The target is a carboxymuconolactone decarboxylase family protein from Actinomycetes, possibly a single domain of it: MPPCAHSAAPDAGPGTPDRPITSTTISLVQLRAGQIVGSTYLAILHAGNLRTAGESEERIAAVATWRDAPYFTDAERAALALVEAVLRPGGAG

The starting design is a helical minibinder of 84 residues: SSSEREVERRLDELIARFERFVERIERSGRPLTSEEDARLFATFRSLVILDARFERDPGSVSLEEVREVERALNALIELYERRR

This is the structural model for those sequences.
């Protein structure tokens, strides 16, 4: 029933990012990696890097639940999925 | 160990170089060619994998692996700079 799933191809329209990677995408991934490995130190470090880069607190907080959050581009979602695939036990090789 | 500290330092430097390159592309406003875009993504993917492995197990990442990604980034930067 969400109508935009059919009408919004990822490469169409003004909402589509010009490129898959941005200057903050590595830091988003590093924050997620720190959360997955359970390192408070790494999570704090990378959230701080995102903050310094000008990211909102809403986006930073949403990284842990990125699948359910409306704040991430298709490129960012692909990057977050990649790190989860690499680090999740039993889910990725 | 001193080997792991060297890997960490070089990996951190490499990530910083990658981020600065992406910032330059963003400021320029010019779209990447298909080749540049593919290489950027491949380099990004390699960095994500190396950094994730290092965070889980620092001993699992060799200097040679970091150097391979450094060479890929260098080649991409050179390709990009040639057409500006």
């Amino acid at each position: 029933m969400p109508p935009c799933a059919h009408s919004a191809a990822p490469d169409a329209g003004p909402g589509t990012p010009d490129r898959p990677i941005t200057s903050t995408t590595i830091s988003l991934v590093q924050l997620r990696a720190g959360q997955i490995v359970g390192s408070t130190y790494l999570a704090i470090l990378h959230a701080g890097n995102l903050r310094t880069a000008g990211e909102s607190e809403e986006r930073i907080a949403a990284v842990a639940t990125w699948r359910d959050a409306p704040y991430f581009t298709d490129a960012e979602r692909a990057a977050l999925a990649l790190v989860e695939a690499v680090l999740r036990p039993g889910g990725a090789g | 160990s001193s080997s792991e500290r060297e890997v960490e330092r070089r990996l951190d430097e490499l990530i910083a170089r990658f981020e600065r390159f992406v910032e330059r592309i963003e400021r320029s406003g010019r779209p990447l060619t298909s080749e540049e875009d593919a290489r950027l993504f491949a380099t990004f993917r390699s960095l994500v994998i190396l950094d994730a492995r290092f965070e889980r197990d620092p001993g699992s990442v060799s200097l040679e692996e970091v150097r391979e990604v450094e060479r890929a980034l260098n080649a991409l930067i050179e390709l990009y700079e040639r057409r500006r």

Every structure and binding effect described here is computed, and none has been measured.

The binder lays its first two helices against the target. On helix 1, F18 rests on target I26, while V22, E23 and E26 gather around target T22 and S23. On helix 2, F41, F44, R45, V48 and A52 cover a largely nonpolar stretch running from target I21 to V86 and L87. Binder D51 hydrogen-bonds to target Q30, binder E55 lies against target L42, and binder R56 bonds to the backbone of target L87.

Mutations always refer to the binder. Each design is compared with the baseline, the best design so far, which is initially the starting one.

## D37W+A52I

Which binds more strongly, D37W+A52I or the baseline? The baseline, by a wide predicted margin. The variant has no reliable docked position. Binder A52, on helix 2, fits against target V86 and L87, where a branched isoleucine may be too bulky. D37 has no lasting target contact, but a large tryptophan there could also contribute.

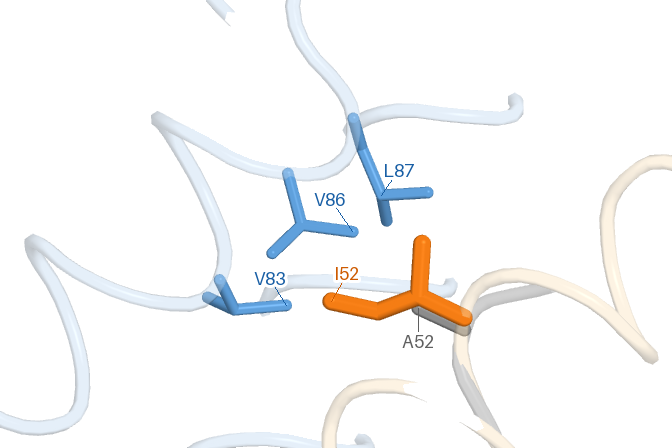
A52I laid onto the earlier pose near target V83, V86 and L87, with the old side chain gray, the new one orange and target residues blue. In every panel, a dashed line is a polar contact in that particular model; the text counts only contacts that most of the models share.

## I25V+A42S+D51Y

How does I25V+A42S+D51Y affect binding? Favourably, the prediction says. On helix 2, D51 offers only a hydrogen bond to target Q30, whereas Y51 lies against target Q30 and A33 and bonds to target H46. A long ring with a polar tip seems to suit this mixed surface. Binder positions 25 and 42 make no stable contact before or after, so the tyrosine is the likeliest cause, though it is not tested alone. All three mutations enter the baseline.

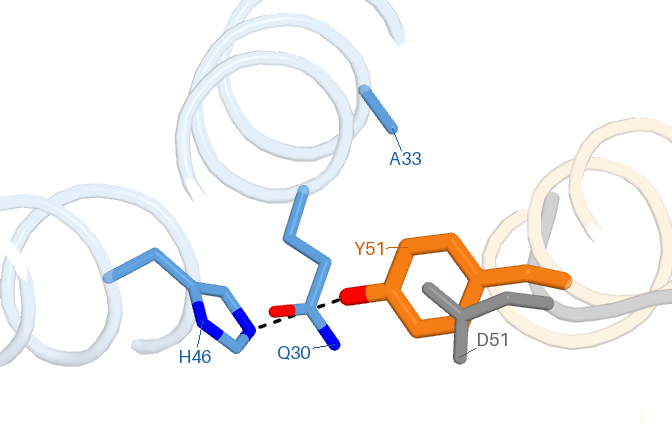
D51Y beside target Q30, A33 and H46.

## R45H+I49L

Is R45H+I49L harmful or helpful to the complex? It is predicted to be harmful. On helix 2, H45 still meets target L82, as the arginine does, and L49 settles against target V86, which the isoleucine only grazes. These contacts do not explain the loss, so the baseline stays for reasons that are unclear.

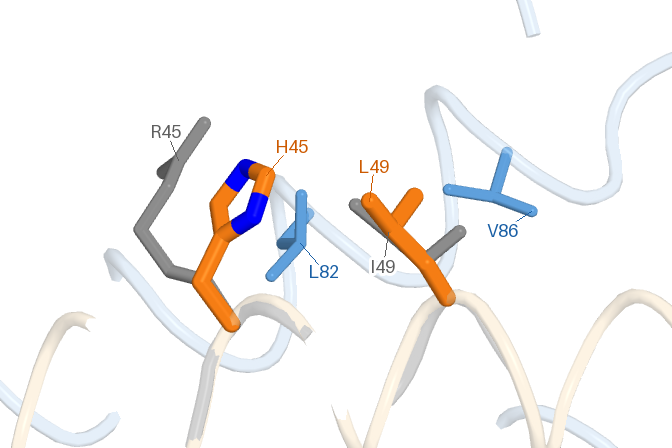
I49L and R45H near target L82 and V86, with the old binder laid onto the new pose.

## I15K

A colleague asks whether I15K binds more poorly or more strongly than the baseline. What should you answer? Far more poorly, as modelled. I15, on helix 1, only brushes target I26 and Q30, yet with lysine the binder finds no dependable pose. A charge may be unwelcome beside the nonpolar target I26, or the isoleucine may help hold the binder's helices together.

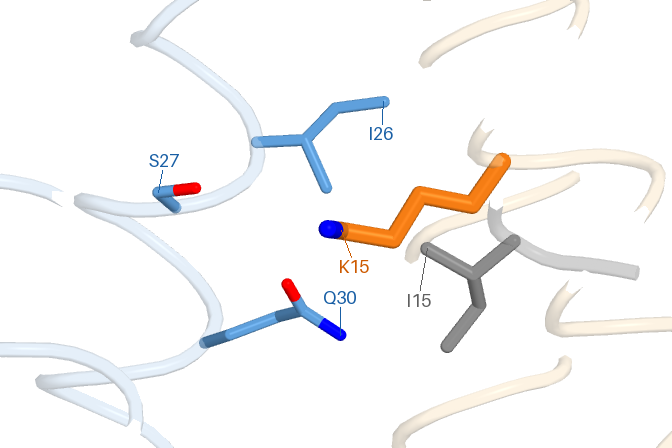
I15K near target I26, S27 and Q30.

## F18W

After F18W, does the binder hold the target more or less avidly? Less avidly, in the prediction. On helix 1, F18 touches both target I21 and I26, while W18 keeps only I21. The larger double ring probably cannot sit where it meets both isoleucines.

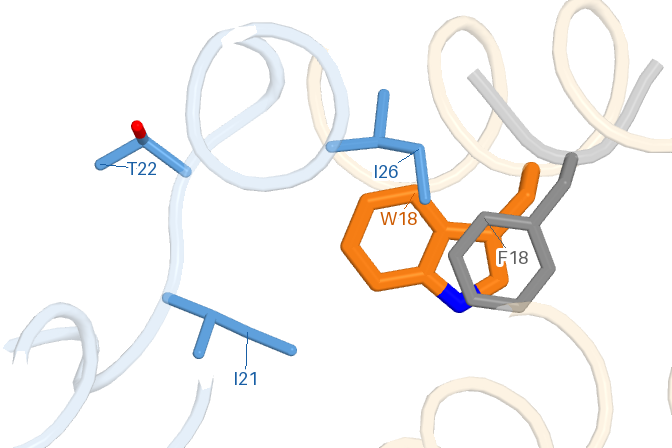
F18W beside target I21, T22 and I26.

## E19K+E23G+I49D

How does E19K+E23G+I49D rank against the baseline? The baseline is expected to bind far more strongly. No convincing complex emerges for the variant. On helix 1, E19 lies against target S23 and I26, and E23 hydrogen-bonds to target S23. Lysine reverses one charge, and glycine removes that bond and may loosen the helix. On helix 2, aspartate puts a charge near the nonpolar target V86. Any of these could be responsible.

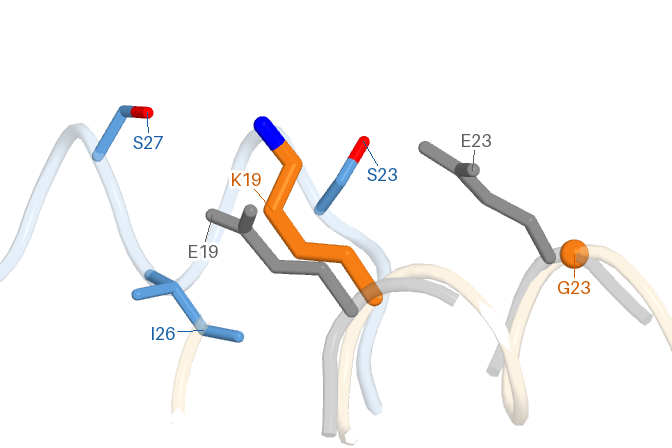
E19K and E23G laid onto the earlier pose near target S23, I26 and S27.

## F44L

What does F44L do to binding? The computed effect is strongly unfavourable. F44 sits in the middle of helix 2, touching target I21, T25, I26 and A79, and with leucine the model cannot place the binder with confidence. Leucine is also nonpolar, but in this design its shorter reach may leave the site poorly filled.

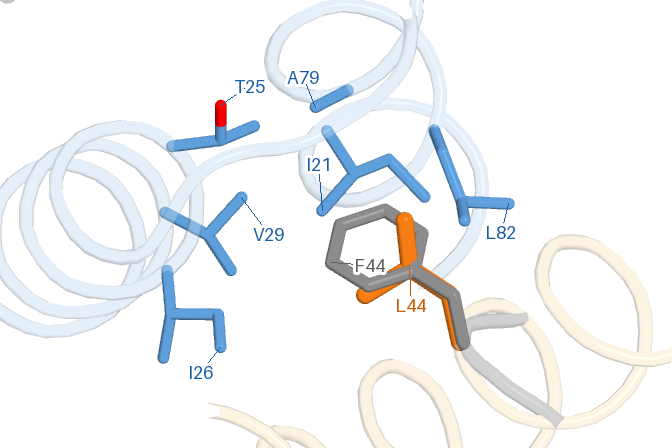
F44L laid onto the earlier pose among target I21, T25, I26, V29, A79 and L82.

## E19R+F44Y

Does E19R+F44Y help or harm the complex? It is predicted to do great harm. The binder's placement becomes uncertain. Tyrosine brings a hydroxyl into the mostly nonpolar site around target I21 and A79, where it may lack a partner. Arginine reverses the charge beside target S23 and I26. The two effects cannot be separated.

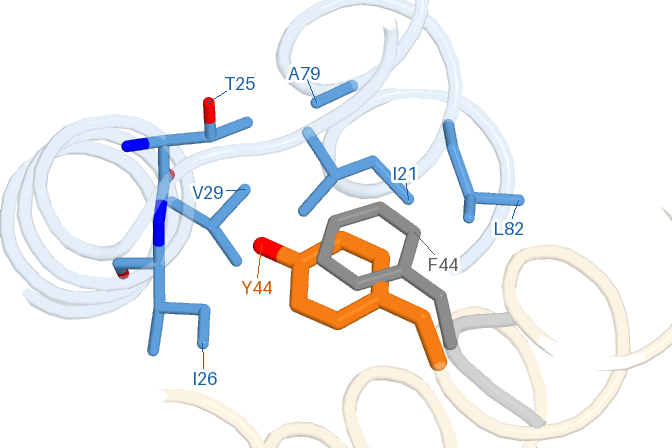
F44Y laid onto the earlier pose among target I21, T25, I26, V29, A79 and L82.

## E23S+E26Q+R56E

Your colleague wonders whether E23S+E26Q+R56E binds worse or better. Which is it? Much worse, according to the prediction. The variant has no trustworthy pose, and three polar links are at stake. Binder E23 bonds to target S23, binder E26 forms a salt bridge with target R19, and binder R56 bonds to the backbone of target L87. Serine is shorter, glutamine lacks the charge, and glutamate cannot donate a hydrogen bond, so both ends of the interface may loosen.

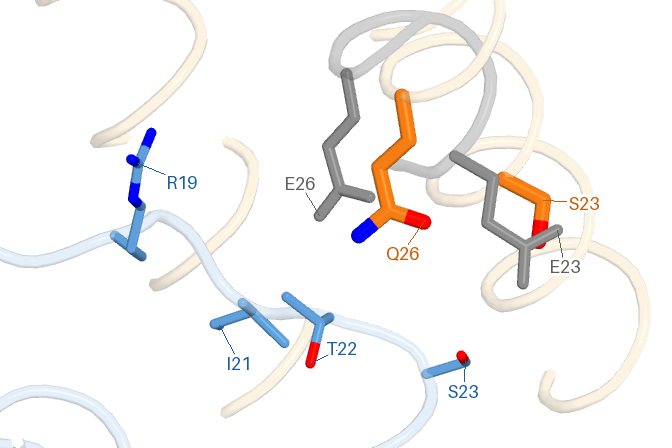
E26Q and E23S near target R19, I21, T22 and S23.

## R45L+E55F

Does R45L+E55F make binding more or less avid? Far less avid, the model suggests. In the baseline's helix 2, R45 rests on target L82 and E55 skims target V37 and L42. Nonpolar replacements look reasonable for such neighbours, yet no credible pose results. The contacts leave this unexplained.

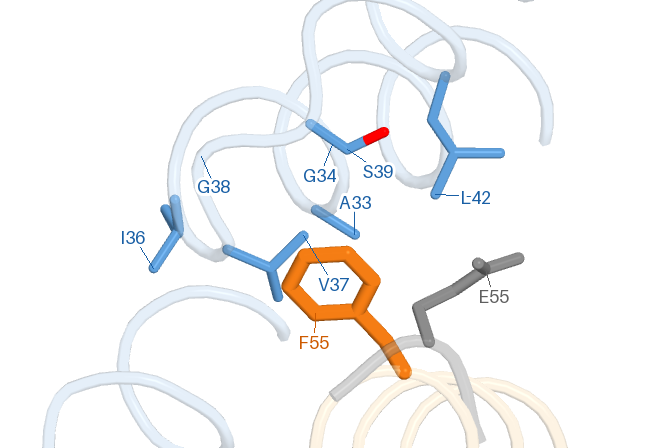
E55F laid onto the earlier pose near target A33, V37, S39 and L42.

## D37M+R56M

Which is the stronger binder, D37M+R56M or the baseline? The baseline is predicted to be stronger. M37 makes fuller contact with target P20 than the aspartate does, and binder I49 picks up target L82. M56 still touches target L87 but loses the arginine's hydrogen bond to its backbone. That loss may outweigh the added nonpolar contact.

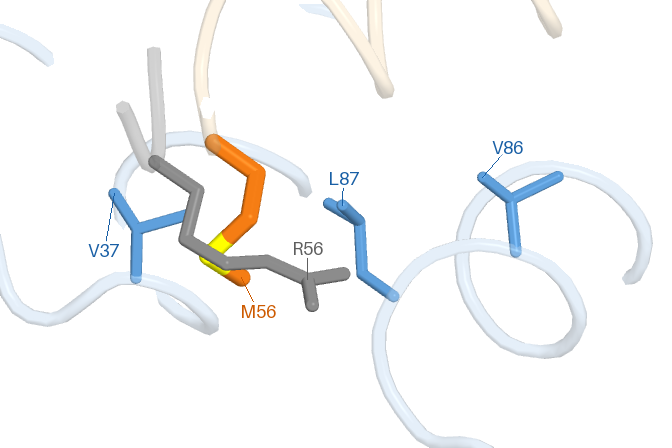
R56M near target V37, V86 and L87.

## E8R+L40E

How would you describe the effect of E8R+L40E? Predicted binding improves. Position 8, on helix 1, stays clear of the target. On helix 2, L40 has no lasting contact, while E40 just reaches target I21, and binder I49 gains target L82. Such small changes do not account well for the gain, which might involve charge or the binder's own fold. Both mutations join the baseline.

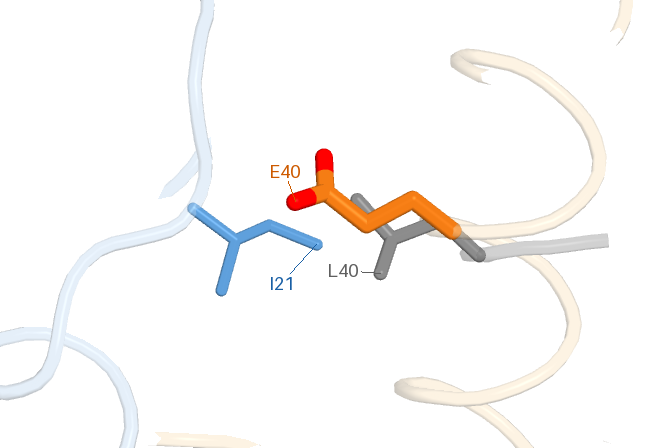
L40E beside target I21.

## F44V+Y51R

Is F44V+Y51R good or bad for the complex? Very bad, as computed. V44 keeps only target I21, giving up T25, I26 and A79. R51 trades target Q30, A33 and H46 for L42. The binder shifts, so its E55 and R56 find target S39 and V37, while its V48 and I49 leave target L82 and its F18 leaves target I21. Changing both rings probably removes the anchors that set the pose.

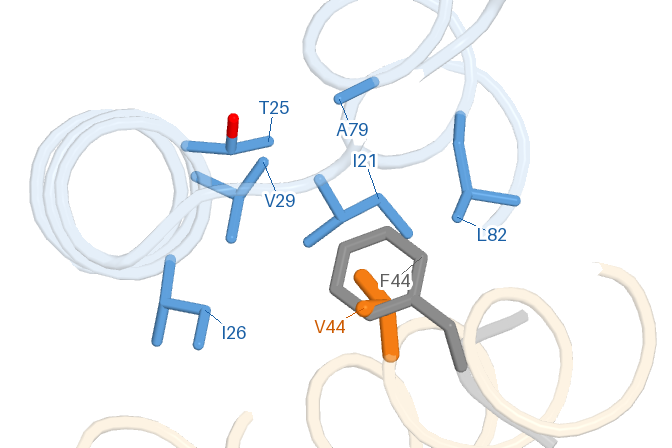
F44V among target I21, T25, I26, V29, A79 and L82.

## F18Y+E40L

A colleague wants your opinion on F18Y+E40L: weaker or stronger? Far weaker, by prediction. Y18 loses target I26 and only grazes target I21 and T22, perhaps because its hydroxyl fits poorly among nonpolar groups. L40 gives up the glutamate's light touch on target I21. Binder E23 gains contact with target S23, but binder E55 leaves target L42. Either mutation could contribute.

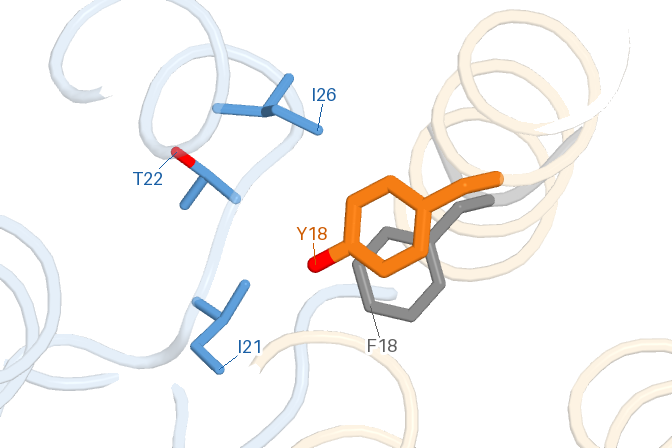
F18Y beside target I21, T22 and I26.

## F44M

With F44M, is the target bound more or less avidly? More avidly, the model indicates. M44 keeps target I21, T25 and A79 but releases I26. On helix 1, I15 now meets target I26, V22 meets target S23, and E26 bonds to the S23 backbone. Binder E19, I49 and Y51 lose target I26, V86 and A33, respectively. A long, flexible methionine may fill the site while letting helix 1 settle better. F44M is carried forward.

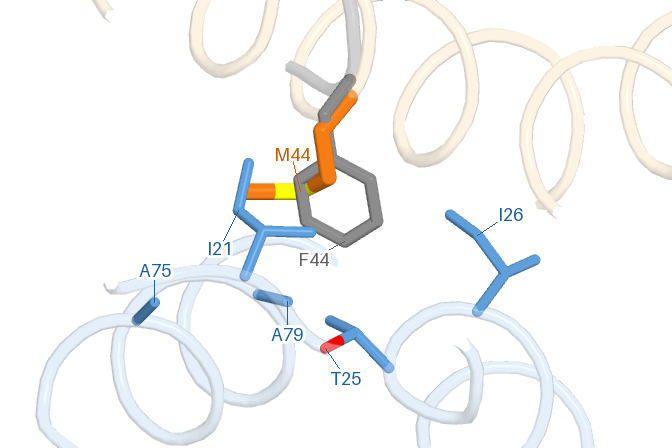
F44M among target I21, T25, I26, A75 and A79, with the old binder laid onto the new pose.

## V22I+E40D+R45K

How do V22I+E40D+R45K and the baseline rank? They look equivalent in predicted binding. Binder I22 keeps target I21, T22 and S23, binder D40 keeps target I21, and binder K45 keeps target L82. Binder L47 also gains target I26. Each swap preserves the side chain's character, which probably explains the tolerance. The baseline is unchanged.

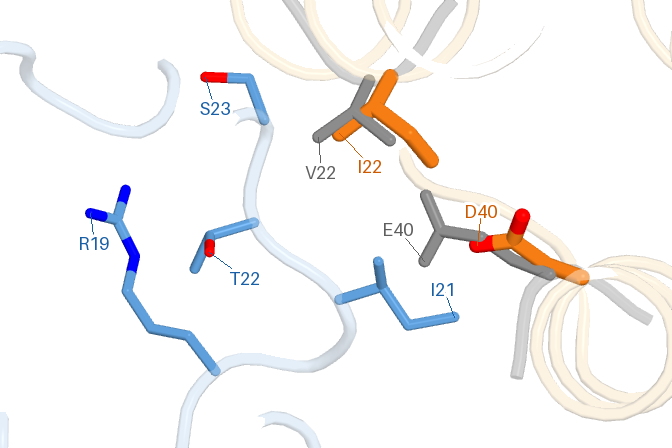
V22I and E40D near target R19, I21, T22 and S23.

## V22S+E23H+E55D

What effect does V22S+E23H+E55D have? Binding is expected to suffer badly. The variant docks in no reliable way. V22 covers target I21, T22 and S23, which a small polar serine may fail to do. Binder E23 and E55 make only glancing contact with target S23 and L42, respectively, so position 22 is the main suspect, though it is not isolated.

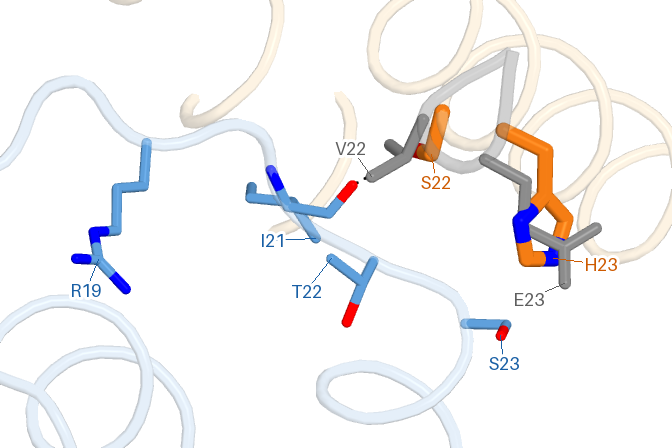
V22S and E23H near target R19, I21, T22 and S23.

## F18L+L47V+R56H

Is F18L+L47V+R56H helpful or harmful? It is modelled as very harmful. L18 keeps target I26 but loses I21, and V47 loses a faint contact with target I26. H56 only brushes target L87, without the arginine's bond to the backbone of target V86. Binder E19 and Y51 regain target I26 and A33, evidently too little to compensate. All three replacements are shorter and may lack the reach needed.

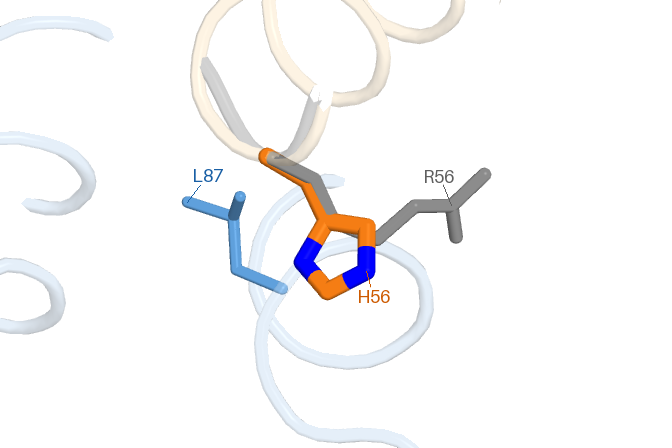
R56H beside target L87, with the old binder laid onto the new pose.

## M44L+I49V+N74D

Your colleague asks whether M44L+I49V+N74D binds better or worse. What do you say? Neither, as predicted binding is comparable. L44 keeps target I21 and T25 and exchanges A79 for I26. V49 still touches target L82, and position 74, on helix 3, stays off the interface. Leucine at 44 fares far worse in the earlier F44L design, so its fit seems to depend on the rest of the binder. The baseline stands.

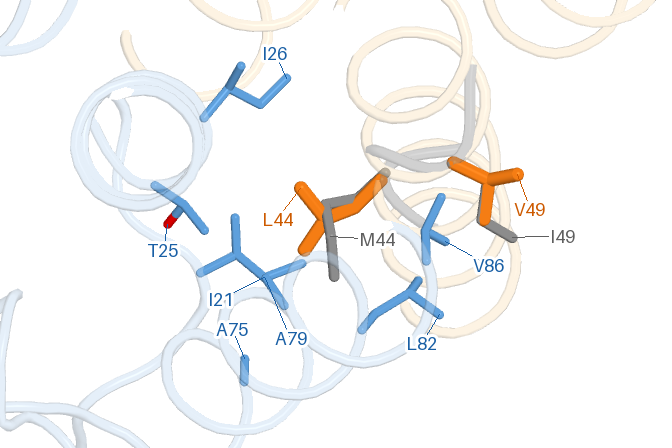
M44L and I49V near target I21, T25, I26, A75, A79, L82 and V86.

## The final design and its target

The best design carries E8R+I25V+A42S+L40E+F44M+D51Y in its sequence: SSSEREVRRRLDELIARFERFVERVERSGRPLTSEEDAREFSTMRSLVILYARFERDPGSVSLEEVREVERALNALIELYERRR

It is predicted to bind far better than the starting design, with a confidently modelled interface.

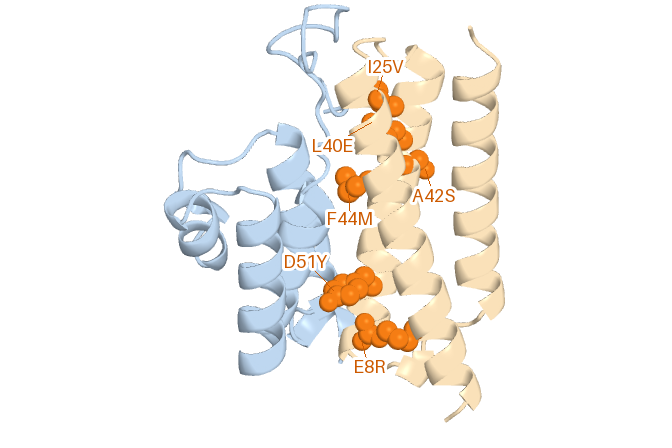
The final complex, with the target pale blue, the binder pale orange and the side chains that differ from the start as orange spheres.

The predictions favour a nonpolar core. On helix 2, methionine is preferred to phenylalanine at 44, against target I21, T25 and A79, while leucine works in only one of two settings. Binder F41, V48 and A52 extend the core across target A75, A78, V29, L82, V83, V86 and L87. On helix 1, the favoured residues are isoleucine at 15 against target I26, phenylalanine at 18 spanning target I21 and I26, and valine or isoleucine at 22.

Around this core, the better-scoring designs have tyrosine at 51 against target Q30, an acidic residue at 40, and arginine or lysine at 45 over target L82. Binder E26 and R56 bond to the target backbone at S23 and V86. Most of these preferences come from combined mutations and are less certain.

The predictions argue against lysine at 15 and tryptophan at 18. More tentatively, they disfavour tyrosine or leucine at 18, serine at 22, tyrosine or valine at 44, extra bulk at 52, and replacing the arginine at 56.